# Shaping a minibinder for a TonB-dependent receptor plug domain protein

How can a small protein grip a surface that mixes greasy side chains, exposed backbone and positive charges? Covering nonpolar groups is generally favorable, but polar groups stripped of water need new partners. This is the problem posed by a site on a TonB-dependent receptor plug domain-containing protein from Hymenobacter.

Target sequence: MKLLLLAYSLLGPPCKVYTTVAASDAWIVATQQLSLKKQVAAVRQRLACDARVRGPVPAAAVCVPCLTAEGQRAFRAAQEKQRQAEANDPRPVGVVLLYMIDGQVVVPADTLRWQPLVARRQIKEVSLLASEKAVAIGGARAQNGMVFITTRQP

Starting binder, 69 residues: GIEFSRHEDILRVRLDDDGDHEDFDVATNLSAEDKRRKREYLRFILRRFAEDQGLDVDYYHRRLDRYLQ

This is the structural model for those sequences.
């Protein structure tokens, strides 16, 4: 009994993978209704879970017809290379949010960059934006939604 | 390079020579807090792309400020 409880607490609860923007938006809206303390906990969990999900980081729009013929061939070759790399990625496909922490965009998969910011500092403020409002602020890169985190430094 | 172009209420910022860009509605009535967030995000994006290309960050931040009045 005690060993099971200790192991469970060290591993944390399983991550939910959101497969649609609508399901992720519903989570955002529900989380917005929570107290600040609960929002912070939910966002810490979601950020850590997004690190384990293969989702497109919002790609910048590329005008393929605007490219030269050589540019179009290079673009298509790069797409094929990316498609092959994605086929070898074992992470589940899902919706990943765009994170701004203390004025810097962070990628959830780059855990070394964001863990010192959010794991060891007090989070002063959290703001979650569902996809529609997020696009108005961050464009195509924010199409899945945004989270703004402000931390308090010692 | 980085280029700004505007058509009606849409500002397009071309971020590099590969056609990477951001489009924003500059006429949207955002709350003061959301305007601050938009400015914070766009300033970060411009800084990253300008630094990666050896361009003058302060110049592009000033250009952005004209569009986000």
């Amino acid at each position: 009994m005690k060993l099971l409880l200790l192991a469970y607490s060290l591993l944390g609860p399983p991550c939910k993978v959101y497969t649609t923007v609508a399901a992720s938006d519903a989570w955002i809206v529900a989380t917005q209704q929570l107290s600040l303390k609960k929002q912070v906990a939910a966002v810490r969990q979601r950020l850590a879970c997004d690190a384990r999900v293969r989702g497109p980081v919002p790609a910048a729009a590329v005008c393929v017809p605007c490219l030269t013929a050589e540019g179009q061939r290079a673009f298509r070759a790069a797409q094929e290379k990316q498609r092959q790399a994605e086929a070898n990625d074992p992470r589940p496909v899902g919706v990943v949010l765009l994170y701004m922490i203390d004025g810097q965009v962070v990628v959830p998969a780059d855990t070394l960059r964001w863990q010192p910011l959010v794991a060891r500092r007090q989070i002063k403020e959290v703001s979650l934006l569902a996809s529609e409002k997020a696009v108005a602020i961050g464009g195509a890169r924010a199409q899945n939604g945004m989270v703004f985190i402000t931390t308090r430094q010692p | 390079g980085i280029e700004f172009s505007r058509h009606e209420d849409i500002l397009r910022v071309r971020l590099d020579d590969d056609g990477d860009h951001e489009d924003f509605d500059v006429a949207t009535n955002l709350s003061a807090e959301d305007k601050r967030r938009k400015r914070e995000y766009l300033r970060f994006i411009l800084r990253r792309f300008a630094e990666d290309q050896g361009l003058d960050v302060d110049y592009y931040h000033r250009r952005l400020d004209r569009y986000l009045q």

The binder meets the target with its third strand and first helix. All structures and binding effects here are computed estimates, untested by experiment. Each variant is built on and compared with the current lead, initially the starting design.

## Variant 1

What does p.Tyr41Asp + p.Phe44Tyr do in the helix?

Prediction: The variant ranks far lower. In the current lead, Tyr41 rests against target Leu98, Val105 and Gly138, and Phe44 against target Gln104 and Val105. The variant cannot be placed reliably, plausibly because a charge replaces a ring on a nonpolar patch.

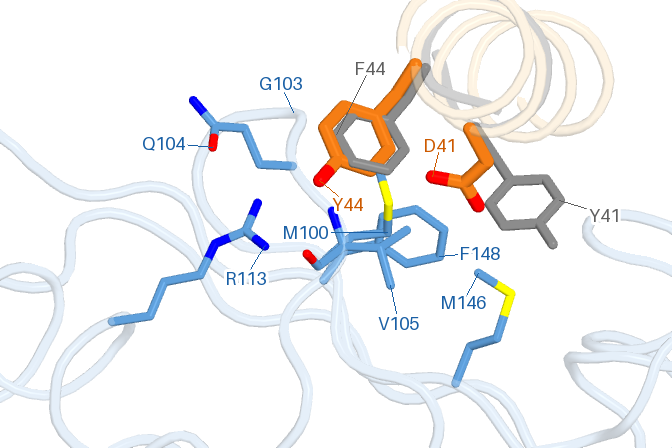
Changes p.Tyr41Asp + p.Phe44Tyr are overlaid on the earlier pose, with old side chains gray, new ones orange and target residues, including Val105, blue. Only one of the repeated predictions is pictured each time, with dashes for its possible hydrogen bonds; the text counts only contacts that most of the models share.

## Variant 2

How does p.Tyr41Glu + p.Phe44Pro fare at the same positions?

Prediction: It is a far poorer predicted binder, with no dependable binding arrangement. Both rings are gone, glutamate is costly to bury, and proline can disrupt a helix; any of these could contribute.

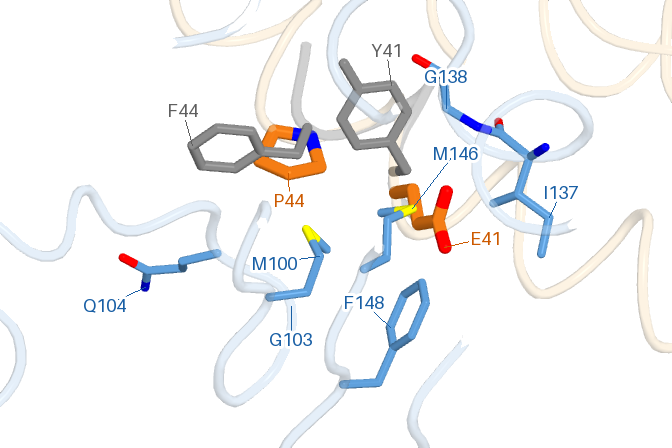
Changes p.Tyr41Glu + p.Phe44Pro are overlaid on the earlier pose near target Met100 and Gln104.

## Variant 3

What about p.Phe44Leu alone?

Prediction: It ranks lower. Leucine keeps target Val105 but trades Gln104 for Met100 and Gly103, while binder Glu40 loses its contact with target Met100 and its hydrogen bond to the Gly103 backbone. A flat ring may fit here better than a branched chain.

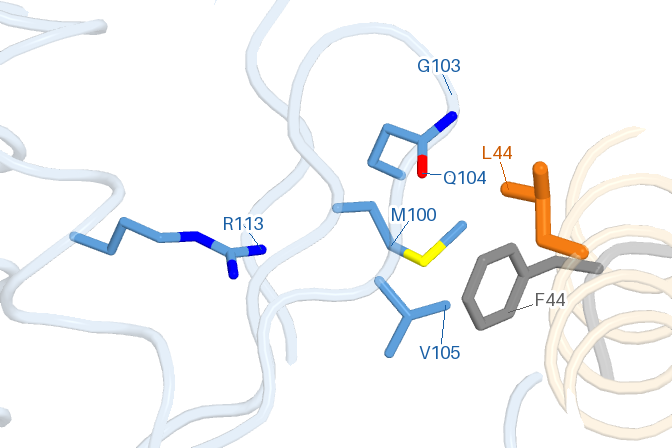
Change p.Phe44Leu appears with target Met100, Gln104 and Val105.

## Variant 4

What follows from p.Asp20Glu + p.Lys38Val, in strand and helix respectively?

Prediction: The pair ranks higher and becomes the current lead. Position 20 gives up target Ala60 and a salt bridge to target Arg141. Val38 retains contact with target Ile137 but loses lysine's hydrogen bond to the Ala136 backbone. New strand packing may outweigh these losses: binder Phe24 now meets target Arg141, and binder Val26 meets target Ile137 and Gly138.

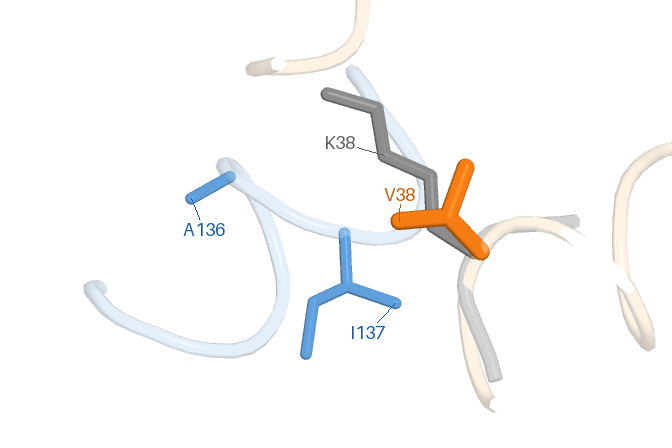
Change p.Lys38Val appears beside target Ala136 and Ile137.

## Variant 5

How does the helix take p.Arg37Lys + p.Tyr41Phe?

Prediction: This is a better predicted binder, and both changes carry forward. Lys37 still lies against target Leu129, Ile137 and Phe148, without arginine's hydrogen bond to Ser127 or its closeness to the positive Lys133. Phe41 keeps tyrosine's partners except target Met100. Less repulsion, or removing a hydroxyl from nonpolar surroundings, could explain the gain.

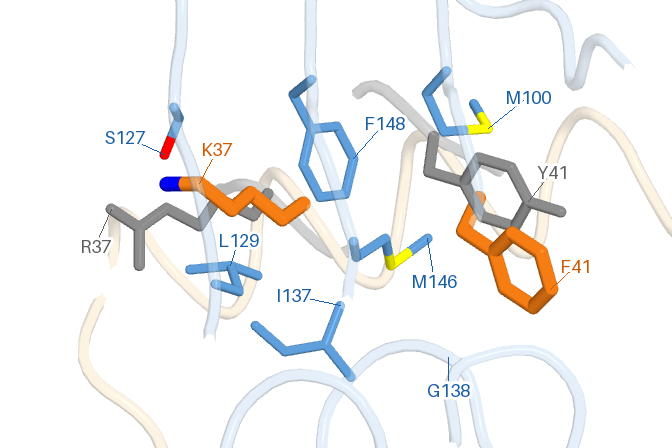
Changes p.Arg37Lys + p.Tyr41Phe appear among target Ser127, Ile137, Met146 and Phe148.

## Variant 6

What happens with p.Val38Ser?

Prediction: Predicted binding is stronger, making this the current lead. Serine touches target Ile137 as valine does and adds a hydrogen bond to its backbone, probably satisfying a polar group at the interface. Binder Phe41 also gains contact with target Met100 and Arg141.

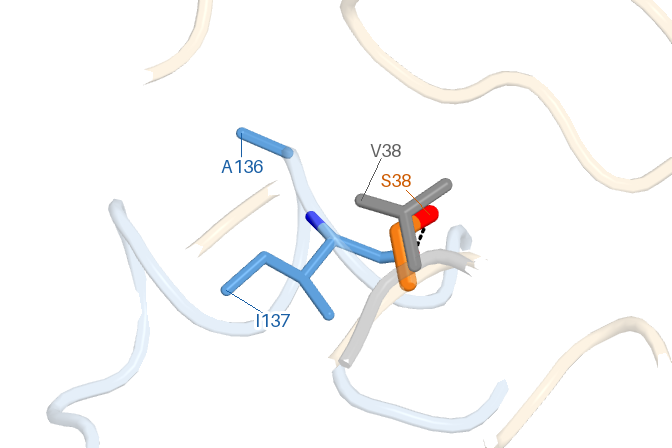
Change p.Val38Ser appears beside target Ala136 and Ile137.

## Variant 7

How does the strand respond to p.Val26Tyr?

Prediction: The variant ranks far lower. Valine nestles against target Ile137 and Gly138, whereas tyrosine only grazes Ile137. Binder Glu20 and His21 also separate from the target's Ala61–Val62 loop, breaking a backbone hydrogen bond. The ring is probably too bulky.

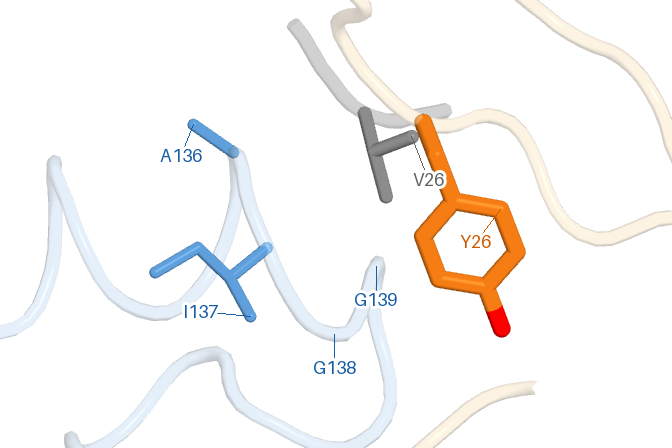
Change p.Val26Tyr appears with target Ile137 and Gly138.

## Variant 8

And the neighboring p.Asp25Ser?

Prediction: It is predicted to be neutral. Either residue merely skims target Val135 and Gly139. The Ala61–Val62 loop contacts vanish here too, so their loss alone is unlikely to explain variant 7.

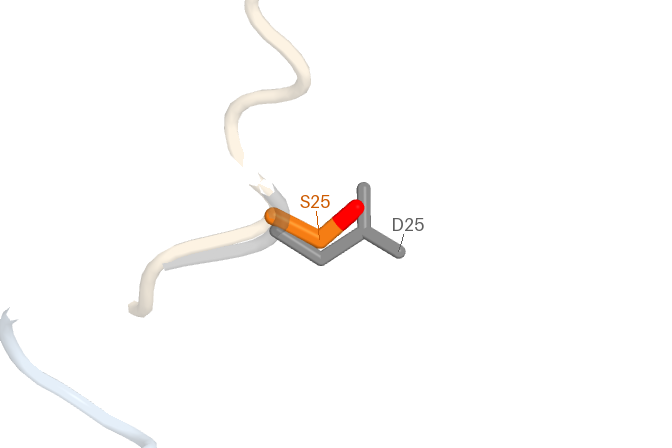
Change p.Asp25Ser has no target residue near enough to draw.

## Variant 9

What does p.Lys37Tyr + p.Ile45Tyr bring to the helix?

Prediction: It ranks about level, so the current lead stays. Tyr37 adds contact with target Leu129 and a hydrogen bond to Ser127. Unlike the peripheral isoleucine, Tyr45 hydrogen-bonds to target Arg141 and the Ala60 backbone. However, the binder shifts and leaves target Ala61 and Val62, so gains and losses may cancel.

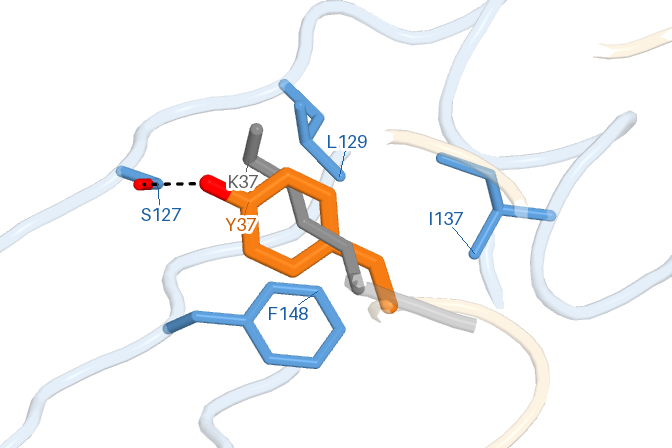
Change p.Lys37Tyr appears with target Ser127, Leu129, Ile137 and Phe148.

## Variant 10

Where does p.Phe24Ile + p.Phe44Tyr rank?

Prediction: About even with the current lead. Ile24 largely withdraws from target Arg141, while Tyr44 preserves the packing against target Gln104 and Val105. This tolerance points to Asp41 as the likelier problem in variant 1.

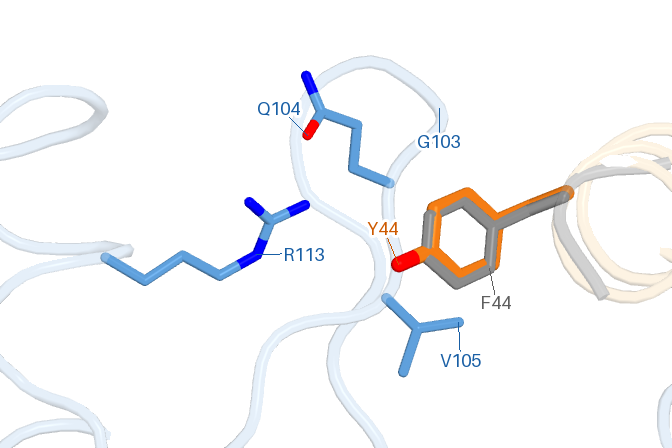
Change p.Phe44Tyr appears beside target Gln104 and Val105.

## Variant 11

What is the effect of p.Val26Arg + p.Ser38Thr?

Prediction: The pair is predicted to be strongly deleterious. Arg26 hydrogen-bonds to the target backbone at Ile137 and Gly138, but Thr38 loses serine's hydrogen bond and scarcely reaches Ile137. The Ala61–Val62 loop contacts also go. Two larger residues may crowd the same spot.

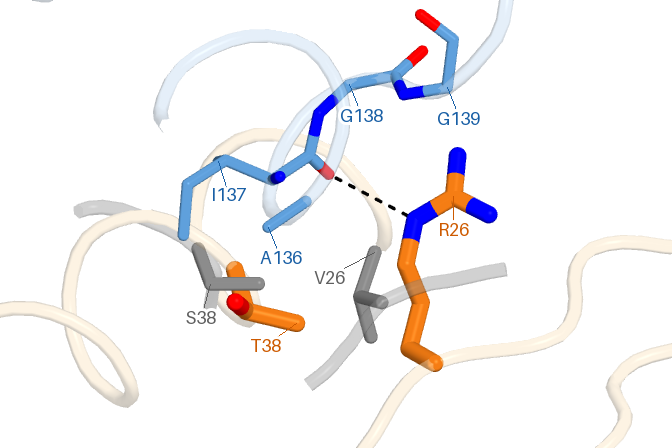
Changes p.Val26Arg + p.Ser38Thr appear around target Ile137 and Gly138.

## Variant 12

How does p.Ser38Ala + p.Glu40Leu compare?

Prediction: Predicted binding is much weaker. Both helix positions lose hydrogen bonds to the target backbone, position 38 at Ile137 and position 40 at Gly103. Leu40 also forfeits glutamate's packing, only brushing target Met100. Nonpolar replacements may leave those backbone groups unsatisfied.

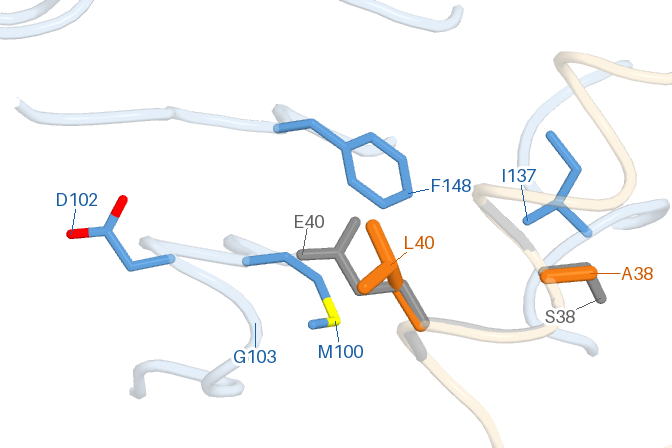
Changes p.Ser38Ala + p.Glu40Leu appear with target Met100, Gly103 and Ile137.

## Variant 13

What comes of p.Ala27Phe + p.Phe44Trp?

Prediction: The ranking is essentially unchanged. Strand position 27 bonds to target Ala136 backbone to backbone with either side chain. Trp44 covers target Gln104 and Val105 as phenylalanine does, suggesting that various rings serve.

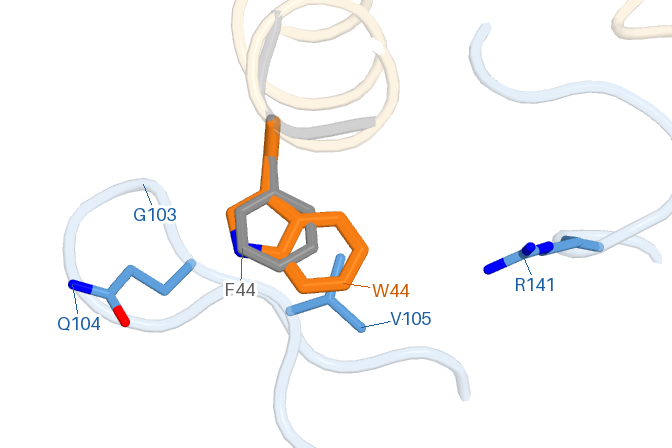
Change p.Phe44Trp appears beside target Gln104 and Val105.

## Variant 14

What about p.Glu20Met + p.Phe24Ile in the strand?

Prediction: The pair is predicted to be neutral. Methionine takes over glutamate's contact with target Val62, and Ile24 again eases away from target Arg141. Neither the charge nor the ring seems essential.

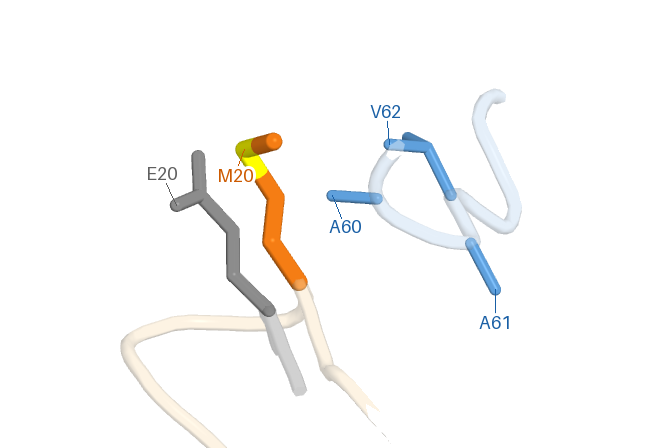
Change p.Glu20Met appears with target Ala60, Ala61 and Val62.

## Variant 15

How does p.Glu20Trp + p.Phe41Gln fare?

Prediction: It ranks far lower, and no trustworthy pose emerges. In the current lead, Glu20 touches only target Val62, whereas Phe41 sits among target Leu98, Met100, Val105 and Met146. Putting a polar amide in that greasy patch is the likelier cause.

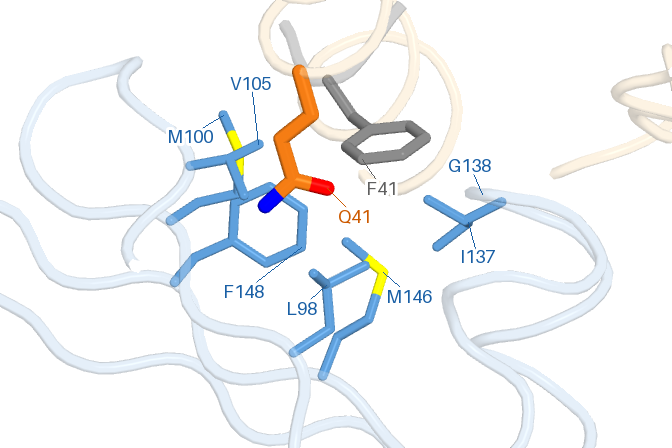
Change p.Phe41Gln is overlaid on the earlier pose among target Leu98, Met100, Val105 and Met146.

## Variant 16

What does p.Glu22Trp + p.Lys37Ile do?

Prediction: The result is a much poorer predicted binder, whose placement is uncertain. It removes Glu22, which pairs with target Arg141, and substitutes a branched chain for the flexible lysine lying on target Ile137 and Phe148. Either change could be responsible.

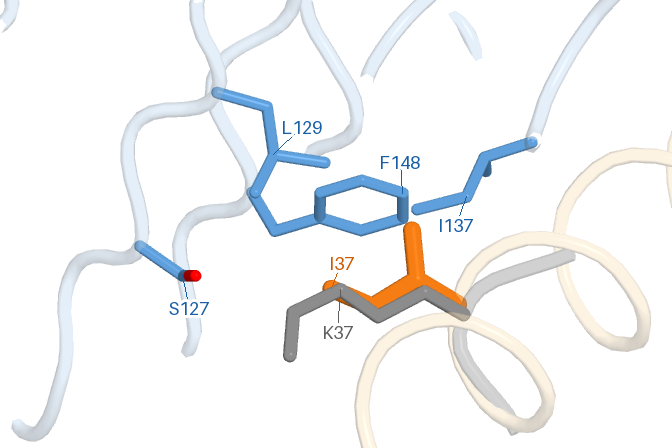
Change p.Lys37Ile is overlaid on the earlier pose near target Ile137 and Phe148.

## Variant 17

Where does p.Glu20Asp + p.Phe44Tyr land?

Prediction: Predicted binding stays about the same. The shorter Asp20 loses target Val62, and binder His21 releases target Ala61, again suggesting that this loop is dispensable. Tyr44 keeps phenylalanine's partners.

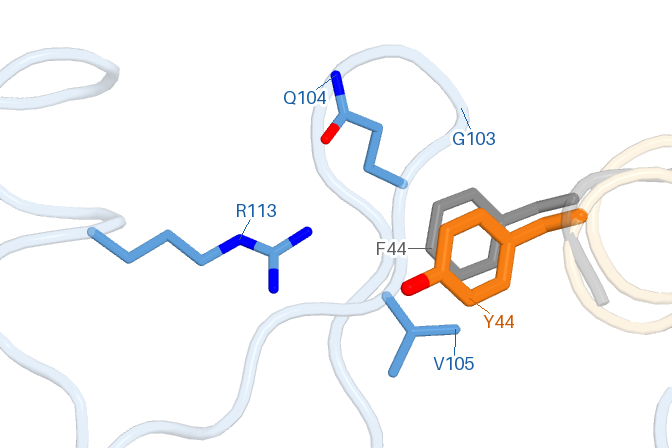
Change p.Phe44Tyr appears with target Gly103, Gln104 and Val105.

## Variant 18

What happens with p.Glu20Arg + p.Ile45Glu?

Prediction: The variant ranks alongside the current lead. Arg20 leaves target Val62, while Glu45 turns a glancing contact with target Arg141 into a salt bridge. Binder Arg48 now lies near that same positive charge, perhaps offsetting the attraction.

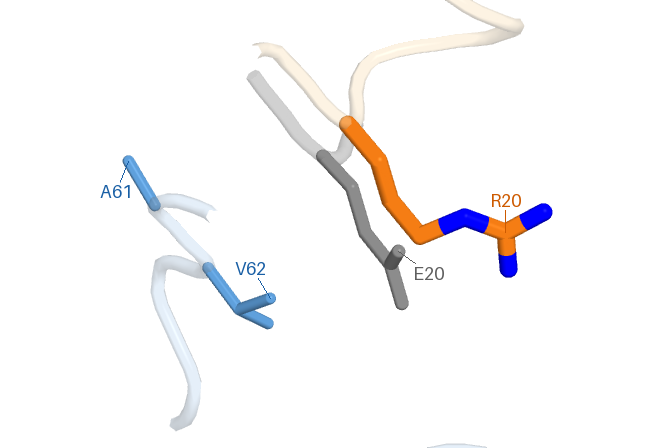
Change p.Glu20Arg appears beside target Ala61 and Val62.

## Variant 19

How does p.Ala27Ile + p.Ser38Thr compare?

Prediction: It comes out behind in the prediction. Both positions keep their hydrogen bonds and packing, with target Ala136 and Ile137 respectively. Binder Phe41 loses target Arg141 while binder Leu30 gains target Ala136, so the contacts do not clearly explain the drop.

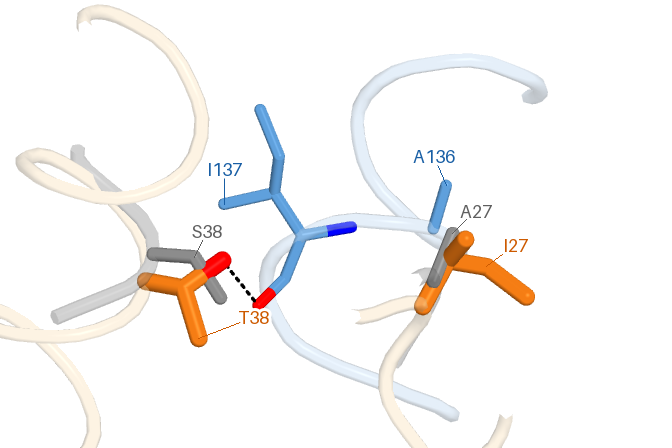
Changes p.Ala27Ile + p.Ser38Thr appear with target Ala136 and Ile137.

## What does this target want from a binder?

The best design is variant 6, a far better predicted binder than the start, with a confidently modeled interface. It carries p.Asp20Glu + p.Arg37Lys + p.Lys38Ser + p.Tyr41Phe.

Final sequence: GIEFSRHEDILRVRLDDDGEHEDFDVATNLSAEDKRKSREFLRFILRRFAEDQGLDVDYYHRRLDRYLQ

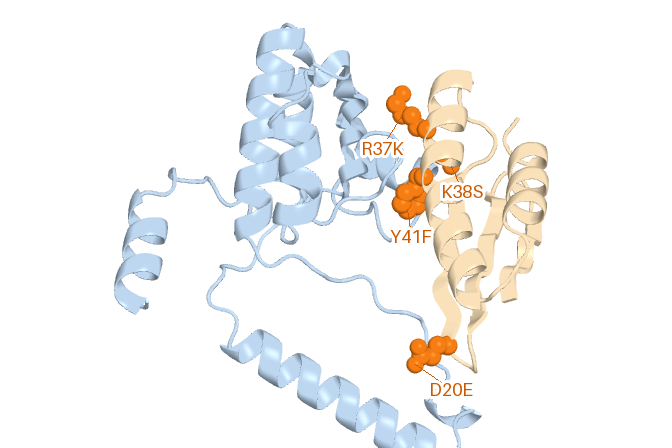
The final complex shows the target in pale blue and the binder in pale orange, with side chains that differ from the start as orange spheres.

The predictions favor an aromatic center: binder Phe41 on the target's Leu98, Met100, Val105 and Met146 patch, and a ring at binder position 44 over target Gln104 and Val105. Around target Ile137, they favor compact binder residues, with Val26 for packing and Ser38 for a hydrogen bond to the backbone.

The favored design also links binder Glu40 and Ala27 to the target backbone, lays binder Lys37 across target Ile137 and Phe148, and pairs binder Glu22 and Asp34 with target Arg141 and Lys133, although no variant isolates these contributions. Binder positions 20, 24, 25 and 45 appear more forgiving, and extra contacts alone need not improve predicted binding.

The predictions argue against charged or amide side chains at binder position 41, bulk at 26 and leucine at 44. On the less certain evidence of paired changes, they also discourage proline at 44, isoleucine at 37, and replacing Glu22, Ser38 or Glu40.